A lysine on one strand of the ribonuclease P protein component from Candidatus Magasanikbacteria lay at the heart of this site, among exposed hydrophobic residues and other basic side chains. The binder was an antibody Fv. All structures and outcomes described here came from computation, and none was measured.

Target: MLLSINRLSEDRDFKRIFKFGQSFYSRNLQLKLAKKAVGQSKFGFVIGLVVSKKATIRNRLKRQVREAVRILYKNGLVKPNFDVVIKIKSSLIGADYKDIKAEVEYLLKKAGILM

Starting design: VH: QVQLQESGPGLVKPSETLSLTCTVSGGSVSSSDSYLGWIRQPPGKGLEWIGSIEFGGFKDYNPSLKSRVTISVDTSKNQFSLKMNSMTAADTAVYYCARGEVKISSGSGHYTYNGFEYWGQGTLVTVSS VL: QSALTQPPSVSGAPGQRVAISCTGSSANIGSLDGVHWYQQLPRTAPKLLIYGNSNRPSGVPDRFSGSQSGTSASLVITGLQPEDEADYFCQSTDANLYVFVFGTGTKVTVL

The predicted pose of the binder on its target:
């Protein structure tokens, strides 16, 4: 589980990242990145209701993406001082966790925040 | 009240690039609770979504057009633009810019798109030699 | 081609009720963004009438109503008036194809 100190939870943080953040794209994910002066990196995950009628499916996808980020962060592979939002697209449905993890790693590397 | 106005050439030669601009007034092009789109309508036919600046400021494109379409934003002029390469006669249409509302629950991270509430008047683009 | 099917035309006399169907799949019509409806008067831009299946924006008369069930949605106009003569389009988000998808359009004629 990603620690609470590394989770975005406030509306104003999401709005700031969406308005001012830099965008990066992969096949099934979109990433918005905003640098901050100090502090640990924080992560938020968003998913459209259109992705599935079933909340269990949407929440499972969010958990799988979050878990991929958690592993990289726990292993010291993610730079500090960034606020990050990852947008999950419906094309991620049915993806194997191994592929989700590889895509998250690719996207963080593309964003320049992977050690 | 939000208003949208398209501008750009009405005539484009085959194989050339279309460049259109949408000027927004009464609202910001970079609002986190809205999205902006380009939609076209061939004469006497239906509506086709081209692409949009979607929730979070991300760009998404109709897959059938993606290889030749670019959408961009100029926040200083409060405008967003469409560039479409390699125009053909099949691209002759009225081009609209439009704006709709996005609802997000920050606690759950779920969001939805409401329909396009605001439309420009449309600009006819003819592709002819 | 469009993923959402509408009848090409419907007609009614003033004061009557007309219904316009919009048919697709569970991935578009059935998605939680819902179905939106637009009115397009001749040579004008579309105007949003209904969003999210059944919600009316401010300024849209309550004689326009929308509903969705299964893979079909419906726009109903009661008390049909001459100014309602226009083209009507449905629109949804297709979860599988990542597109905003429009219907084929329906011409409403007031007799």
């Amino acid at each position: 589980m990603l620690l609470s100190i590394n989770r975005l939870s406030e509306d104003r943080d999401f709005k700031r990242i969406f308005k001012f953040g830099q965008s990066f794209y992969s096949r099934n994910l979109q990433l918005k990145l905003a640098k901050k002066a100090v502090g640990q990196s924080k992560f938020g995950f968003v998913i459209g209701l259109v992705v599935s009628k079933k909340a269990t499916i949407r929440n499972r996808l969010k958990r799988q993406v979050r878990e991929a980020v958690r592993i990289l962060y726990k292993n010291g592979l993610v730079k500090p001082n960034f606020d990050v939002v990852i947008k999950i697209k419906s094309s991620l449905i049915g993806a194997d966790y191994k592929d989700i993890k590889a895509e998250v790693e690719y996207l963080l590397k593309k964003a320049g925040i992977l050690m | 009240q939000v208003q949208l106005q398209e501008s750009g050439p009405g005539l484009v030669k085959p194989s050339e690039t279309l460049s259109l601009t949408c000027t927004v007034s009464g609202g910001s092009v970079s609002s986190s609770d809205s999205y902006l789109g380009w939609i076209r309508q061939p004469p006497g036919k239906g509506l086709e979504w081209i692409g949009s600046i979607e929730f979070g400021g991300f760009k998404d494109y109709n897959p059938s057009l993606k290889s030749r379409v670019t959408i961009s934003v100029d926040t200083s002029k409060n405008q967003f633009s469409l560039k479409m390469n390699s125009m053909t006669a099949a691209d002759t249409a009225v081009y609209y810019c439009a704006r709709g509302e996005v609802k997000i629950s920050s606690g759950s991270g779920h969001y939805t798109y409401n329909g396009f509430e605001y439309w420009g008047q449309g600009t006819l683009v003819t592709v002819s030699s | 081609q469009s993923a959402l099917t509408q009848p090409p035309s419907v007609s009614g006399a003033p004061g009557q009720r007309v219904a316009i169907s919009c048919t697709g799949s569970s991935a578009n019509i059935g998605s939680l963004d819902g179905v939106h409806w637009y009115q397009q008067l001749p040579r004008t831009a579309p105007k949003l009438l209904i969003y999210g299946n059944s919600n009316r924006p401010s300024g849209v008369p309550d004689r326009f109503s929308g509903s969705q069930s299964g893979t079909s949605a419906s726009l109903v106009i009661t008390g049909l008036q001459p100014e309602d003569e226009a083209d009507y389009f449905c629109q949804s988000t297709d979860a599988n194809l990542y597109v905003f998808v429009f219907g084929t359009g329906t011409k409403v004629t007031v007799l």

Numbering is sequential along each chain; binder residues are marked heavy or light, and all others belong to the target. That central lysine, Lys87, began in a salt bridge with heavy Glu54. Each design was compared with the parent sequence, the best found up to that point.

## Design 1: light 32 and 98

Light L32V shortened a CDR-L1 leucine resting on Leu49 and Lys53, while light Y98N replaced a CDR-L3 tyrosine grazing Lys89 and Ser90. The parent sequence was predicted to remain the better binder. The variant had no reliable placement, so lost hydrophobic reach was only a possible explanation.

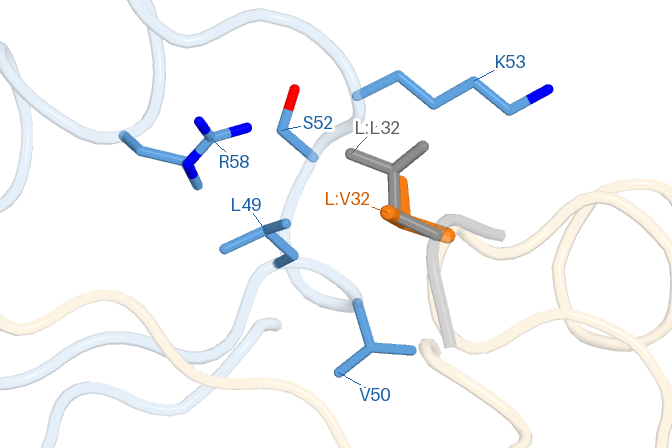
Light L32V near Leu49 and Lys53, with the old side chain gray, the new one orange and target residues blue. Dashes in these pictures mark polar contacts in a single prediction; some don't hold up in repeat predictions, and the text doesn't count them.

## Design 2: heavy 111 and 112, light 98

Heavy Y111D and T112N accompanied light Y98W. In CDR-H3, heavy Tyr111 had lain against Val46, Ile47, Gly48 and Lys87, pairing its backbone with Ile47 and Leu49; heavy Thr112 had touched Leu49. Predicted affinity fell sharply, and no dependable pose emerged. A small, charged aspartate probably suited this largely nonpolar surface poorly, although the other mutations could have contributed.

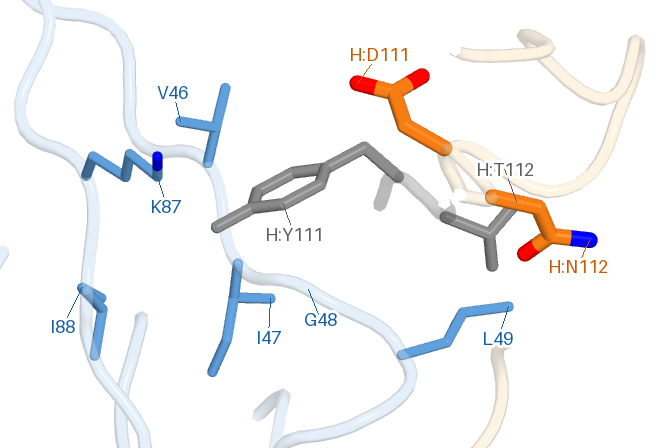
Heavy Y111D and T112N overlaid on the parent pose, beside Val46, Leu49 and Lys87.

## Design 3: heavy 104 and 111, light 98

Heavy Y111G removed the same ring, heavy I104V trimmed a residue just reaching Val46, and light Y98T shrank the tyrosine near Lys89. Modelled binding dropped steeply, again without a trustworthy pose. Glycine can make backbone hydrogen bonds but offers no side-chain packing, so both replacements of heavy Tyr111 suggested, without isolating it, a need for the ring.

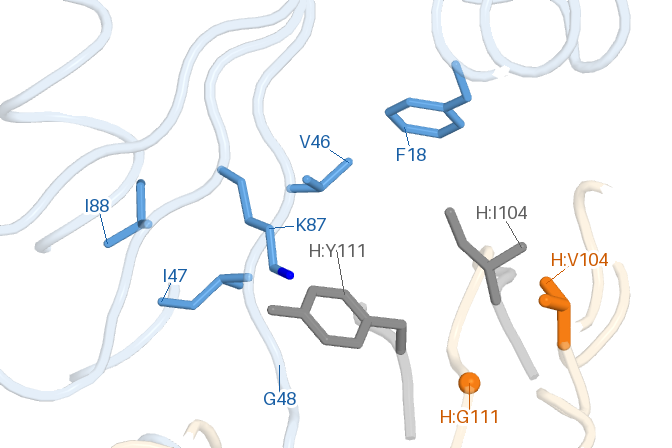
Heavy Y111G and I104V overlaid on the parent pose, near Val46, Ile47 and Lys87.

## Design 4: heavy 30, 60 and 109

Heavy S30T altered a CDR-H1 serine brushing Lys19, heavy D60E lengthened a CDR-H2 aspartate hydrogen-bonded to Gln30, and heavy G109E added a side chain where the backbone paired with Ile47. The parent sequence was predicted to be outperformed by a wide margin, and all three were carried forward.

Both glutamates kept their predecessors' hydrogen bonds and added salt bridges, heavy Glu60 to Lys89 and heavy Glu109 to Lys62. Heavy Thr30 still only brushed Lys19, and heavy Ser108 took over from heavy Ser106 at Asp11. Long acidic side chains plausibly complemented the basic surface, though no mutation could be credited alone.

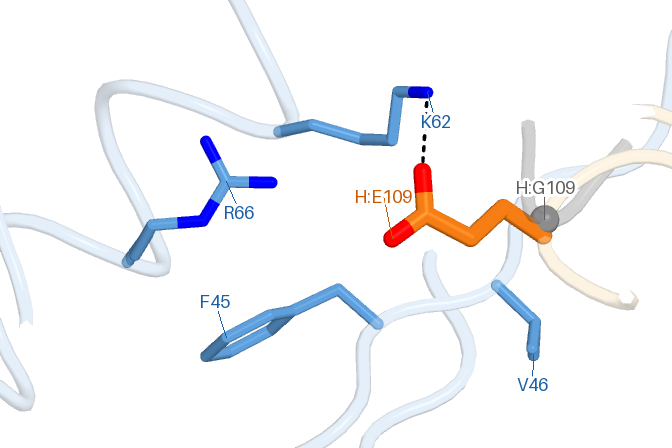
Heavy G109E beside Lys62 and Arg66.

## Design 5: heavy 57, 107 and 113

Heavy G57S, G107D and Y113W enlarged residues in marginal contact with, respectively, Lys32, the Asp11–Phe14 patch and Lys87. Predicted affinity went down heavily, and the complex could not be modelled with confidence. Contacts offered no explanation, but the loops may have needed the backbone freedom of glycine.

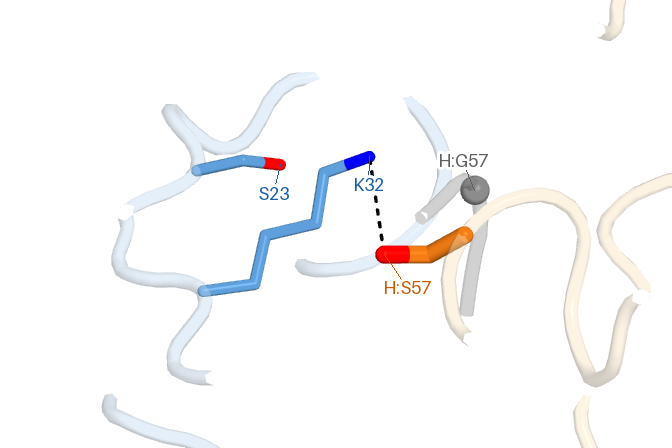
Heavy G57S near Ser23 and Lys32.

## Design 6: heavy 56, 104 and 109

Heavy G56L filled out a glycine skimming Phe18 and Lys32, and heavy I104F replaced an isoleucine that by now had no lasting contact. Heavy E109G reverted the glutamate paired with Lys62. Modelled binding went up, and this design became the parent sequence.

Heavy Leu56 settled against Phe14 and Val85 and made a backbone hydrogen bond to Lys32, while heavy Phe104 met Phe14 and Val46. Burying this hydrophobic patch apparently outweighed the loss of the salt bridges to both Lys62 and Lys89.

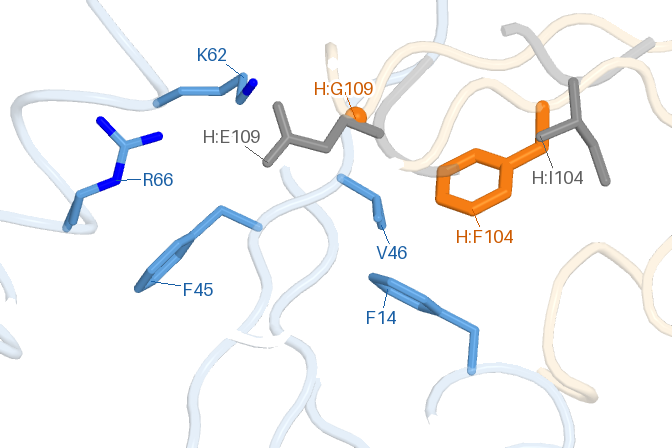
Heavy E109G and I104F among Phe14, Val46 and Lys62.

## Design 7: heavy 106, light 31

Heavy S106I replaced a serine that touched Phe14 and hydrogen-bonded to Asp11 and the Ser9 backbone. Light S31N changed a residue lying against Val50. The variant was expected to outperform the parent sequence, and both mutations were retained.

Heavy Ile106 traded the hydrogen bonds for packing on Ser9, Asp11 and Phe14. Light Asn31 stayed on Val50, joined by light Asp33, and heavy His110 gained a hydrogen bond to Arg58. Fuller cover around Phe14 was a likely benefit, though the two mutations were not separated.

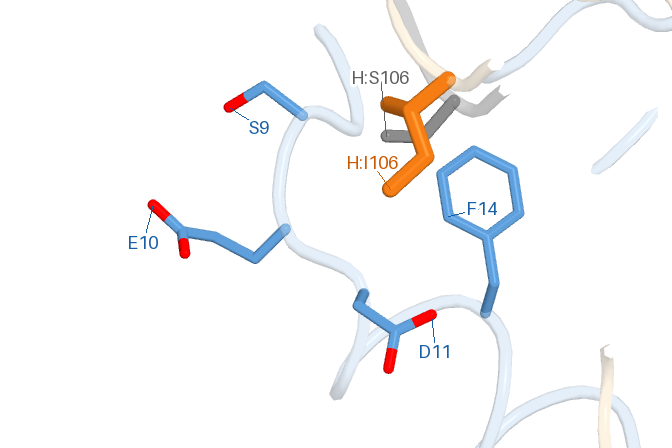
Heavy S106I against Ser9, Asp11 and Phe14.

## Design 8: heavy 32 and 58, light 95

Heavy F58N replaced a ring spanning Tyr25, Gln30, Leu31, Lys32 and Lys87. Heavy S32H enlarged a serine loosely adjoining Asp11, Lys15 and Phe18, and light A95Y an alanine that touched Val50 and bonded through its backbone to Ser90. Predicted affinity fell a long way.

Heavy His32 reached Phe18 and light Tyr95 reached from Leu49 to Lys53, but heavy Asn58 scarcely engaged the strands. The pose shifted and the Lys87 salt bridge disappeared. Losing the aromatic platform, or crowding by the new tyrosine, may have displaced the binder.

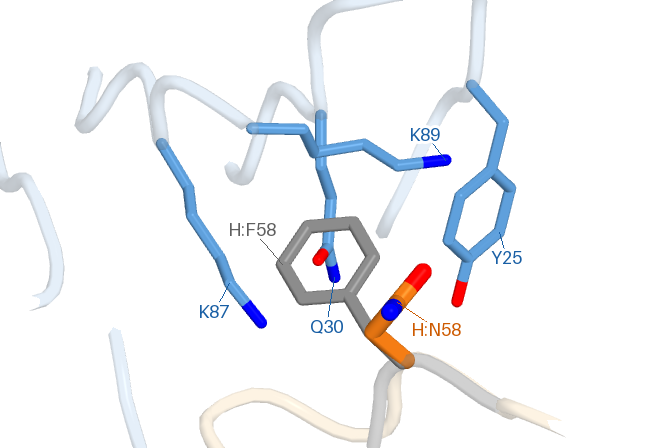
Heavy F58N near Tyr25, Gln30 and Lys87, with the parent overlaid on the new pose.

## Design 9: heavy 108, light 32 and 98

Heavy S108K changed a serine whose backbone bonded to Lys62. Light L32V again shortened the leucine on Leu49 and Lys53, and light Y98F removed the hydroxyl from a ring now contacting Val50, Lys87 and Lys89. Computed binding declined sharply.

The new residues kept those contacts except Lys89, but heavy His110 lost its hold on Arg58 and Asn59. An added positive charge beside Lys62 may have unsettled CDR-H3.

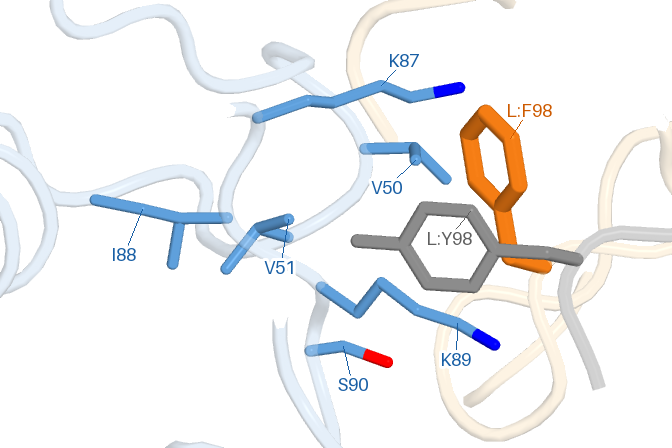
Light Y98F near Val50, Lys87 and Lys89.

## Design 10: heavy 57, light 32 and 95

Heavy G57F replaced a glycine now hydrogen-bonded to Lys32. Light L32V and A95G trimmed side chains on Leu49 and Lys53, and on Val50, respectively. The parent sequence was predicted to be much the better binder.

Heavy Phe57 found Phe18 but lost the hydrogen bond. Light Val32 moved to Val50, which light Asn31, Asp33 and Gly95 no longer covered. Weakened packing along the Leu49–Val50 ridge probably contributed; every design containing light L32V fared worse, though always alongside other mutations.

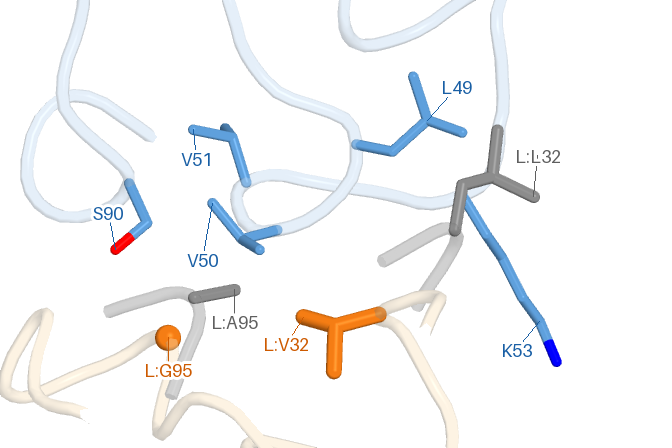
Light L32V and A95G around Leu49, Val50 and Lys53, with the parent overlaid on the new pose.

## Design 11: heavy 56 and 113, light 96

Heavy L56M exchanged the leucine on Phe14 and Val85, while heavy Y113T and light N96I changed residues only grazing Lys87 and Ser90, respectively. Predicted affinity stayed about the same, and the parent sequence was kept.

Heavy Met56 preserved the packing and extended it to Ile17 and Phe18, though without the Lys32 hydrogen bond. Heavy Thr113 made no steady contact and light Ile96 remained peripheral. Another long, nonpolar side chain apparently served this patch comparably.

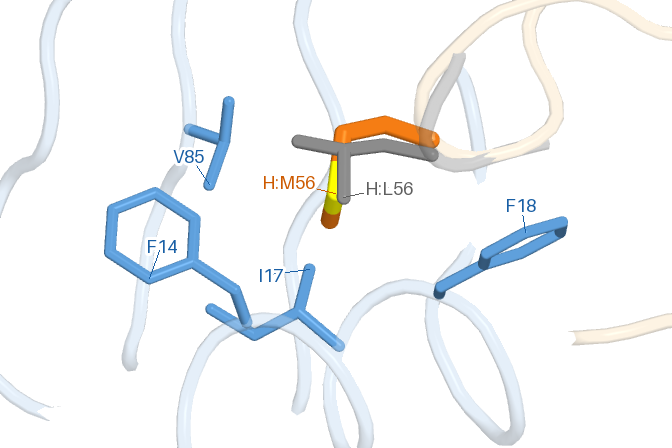
Heavy L56M among Phe14, Ile17, Phe18 and Val85.

## Design 12: heavy 31, 56 and 104

Heavy L56Q and F104T put polar groups where the old residues had covered Phe14, Val85 and Val46. Heavy S31F enlarged a serine at the edge of Phe18. Modelled binding went down markedly.

Heavy Gln56 held only Phe14, heavy Thr104 lost contact, and heavy Ile106 left Ser9 and Asp11. Heavy Phe31 reached Phe18 and the Lys89 salt bridge returned, but these seemingly could not repay the lost hydrophobic burial.

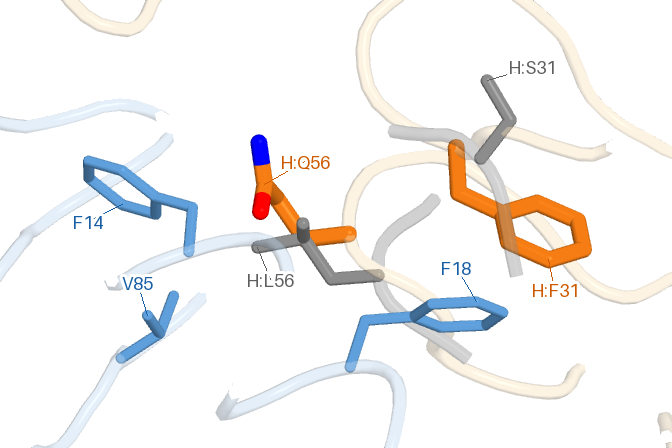
Heavy L56Q and S31F near Phe14, Phe18 and Val85.

## Design 13: heavy 56, 58 and 107

Heavy L56V shortened the leucine on Phe14 and Val85, heavy F58Y added a hydroxyl to the ring between Tyr25 and Lys87, and heavy G107T replaced a glycine just touching Lys62. The parent sequence was expected to bind far better. With no credible pose, the cause remained open: insufficient reach, a crowded hydroxyl or a stiffened loop.

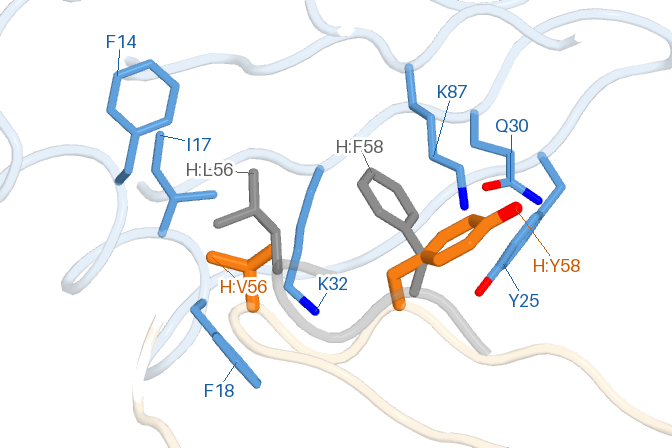
Heavy F58Y and L56V overlaid on the parent pose, near Phe14, Tyr25 and Lys87.

## Design 14: heavy 104 and 106

Heavy F104I undid the phenylalanine on Phe14 and Val46, and heavy I106L moved the branch point of the residue on Ser9, Asp11 and Phe14. Predicted affinity decreased. Heavy Ile104 only grazed Val46, and heavy Leu106 missed Ser9. Since both remained hydrophobic, shape and reach seemed to matter as well.

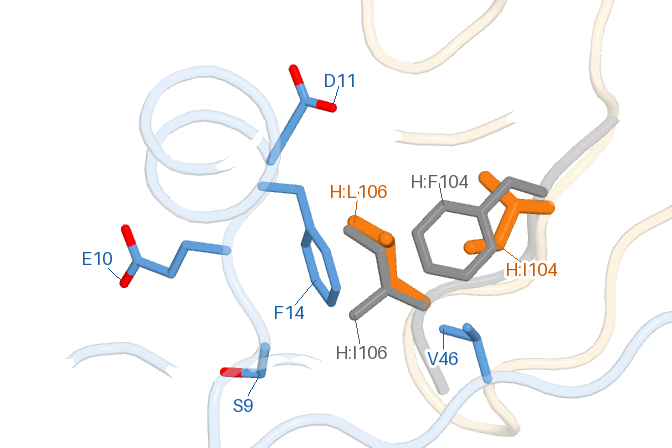
Heavy I106L and F104I near Ser9, Phe14 and Val46.

## Design 15: heavy 106, light 98

Heavy I106V shortened that same isoleucine, and light Y98V removed the ring on Val50, Lys87 and Lys89. Computed binding held roughly steady, leaving the parent sequence in place.

Heavy Val106, also β-branched, kept the isoleucine's contacts and added Glu10. Light Val98 merely brushed Ser90, suggesting that the tyrosine was dispensable in this setting.

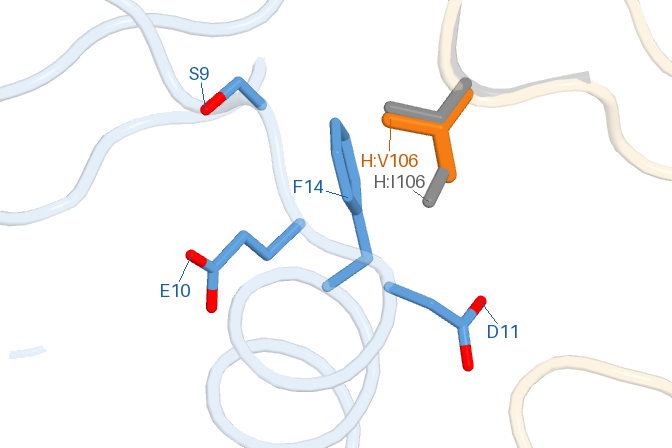
Heavy I106V beside Ser9, Glu10, Asp11 and Phe14.

## Design 16: heavy 109 and 110

Heavy G109F added a ring at the backbone pairing with Ile47. Heavy H110M replaced a histidine that lay on Ile47, Leu49 and Arg58 and hydrogen-bonded to Arg58 and Asn59. The variant was predicted to roughly match the parent sequence and was not adopted.

Heavy Phe109 kept the pairing and contacted Arg7, Phe14 and Gly44 through Val46. Heavy Met110 stayed on Leu49 and Arg58 without the hydrogen bonds. New packing may have offset the lost polar contacts.

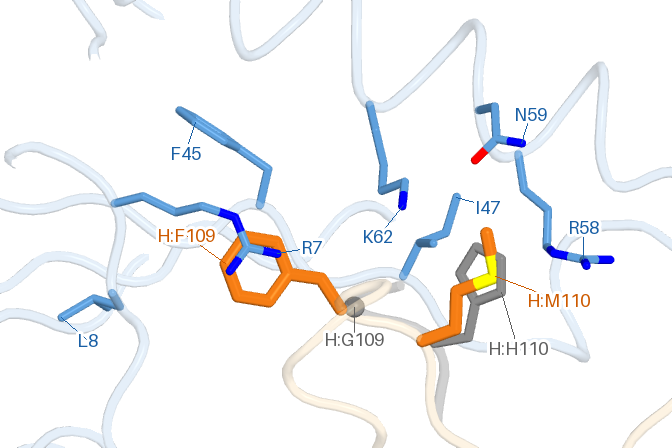
Heavy G109F and H110M near Arg7, Phe45, Arg58 and Asn59.

## Design 17: heavy 112, light 30

Heavy T112I changed the threonine on Leu49, and light G30Y replaced a glycine whose backbone bonded to Lys53. Predicted affinity dropped steeply.

Heavy Ile112 still touched Leu49, light Tyr30 exchanged the hydrogen bond for packing on Lys53, and heavy His110 lost its bond to Arg58. These modest changes did not fully explain the decline; strain from replacing the glycine was one possibility.

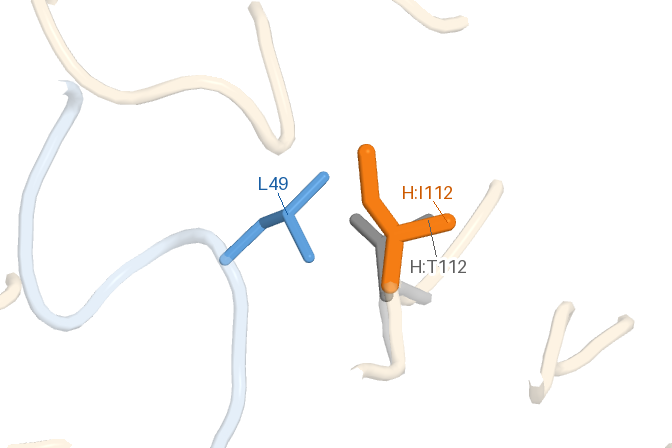
Heavy T112I beside Leu49.

## What the target favored

Design 7 was the best overall, with a confidently modelled interface and predicted binding far above that of the starting design. It carried heavy S30T, G56L, D60E, I104F and S106I, and light S31N.

Final design: VH: QVQLQESGPGLVKPSETLSLTCTVSGGSVTSSDSYLGWIRQPPGKGLEWIGSIEFLGFKEYNPSLKSRVTISVDTSKNQFSLKMNSMTAADTAVYYCARGEVKFSIGSGHYTYNGFEYWGQGTLVTVSS VL: QSALTQPPSVSGAPGQRVAISCTGSSANIGNLDGVHWYQQLPRTAPKLLIYGNSNRPSGVPDRFSGSQSGTSASLVITGLQPEDEADYFCQSTDANLYVFVFGTGTKVTVL

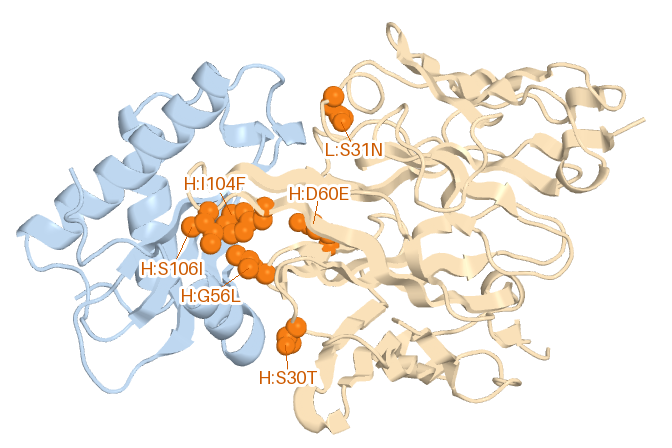
The final complex, with the target pale blue, the binder pale orange and side chains differing from the start as orange spheres.

The predictions favored hydrophobic cover around Phe14, Val46 and Val85: leucine or methionine at heavy 56, phenylalanine at heavy 104, and isoleucine or valine at heavy 106. They also favored keeping heavy Phe58 and Tyr111 against Lys87, heavy Glu54 as its charge partner, and heavy Glu60 at Gln30. Heavy 109 and 111 paired with the target backbone, with heavy 109 accepting very different side chains, while light Leu32 and Ala95 covered the Leu49–Val50 ridge.

Although mutations were always tested in groups, the predictions argued against small or polar replacements for the central hydrophobic residues, added positive charge near Lys62, and side chains on the glycines at heavy 57, heavy 107 and light 30.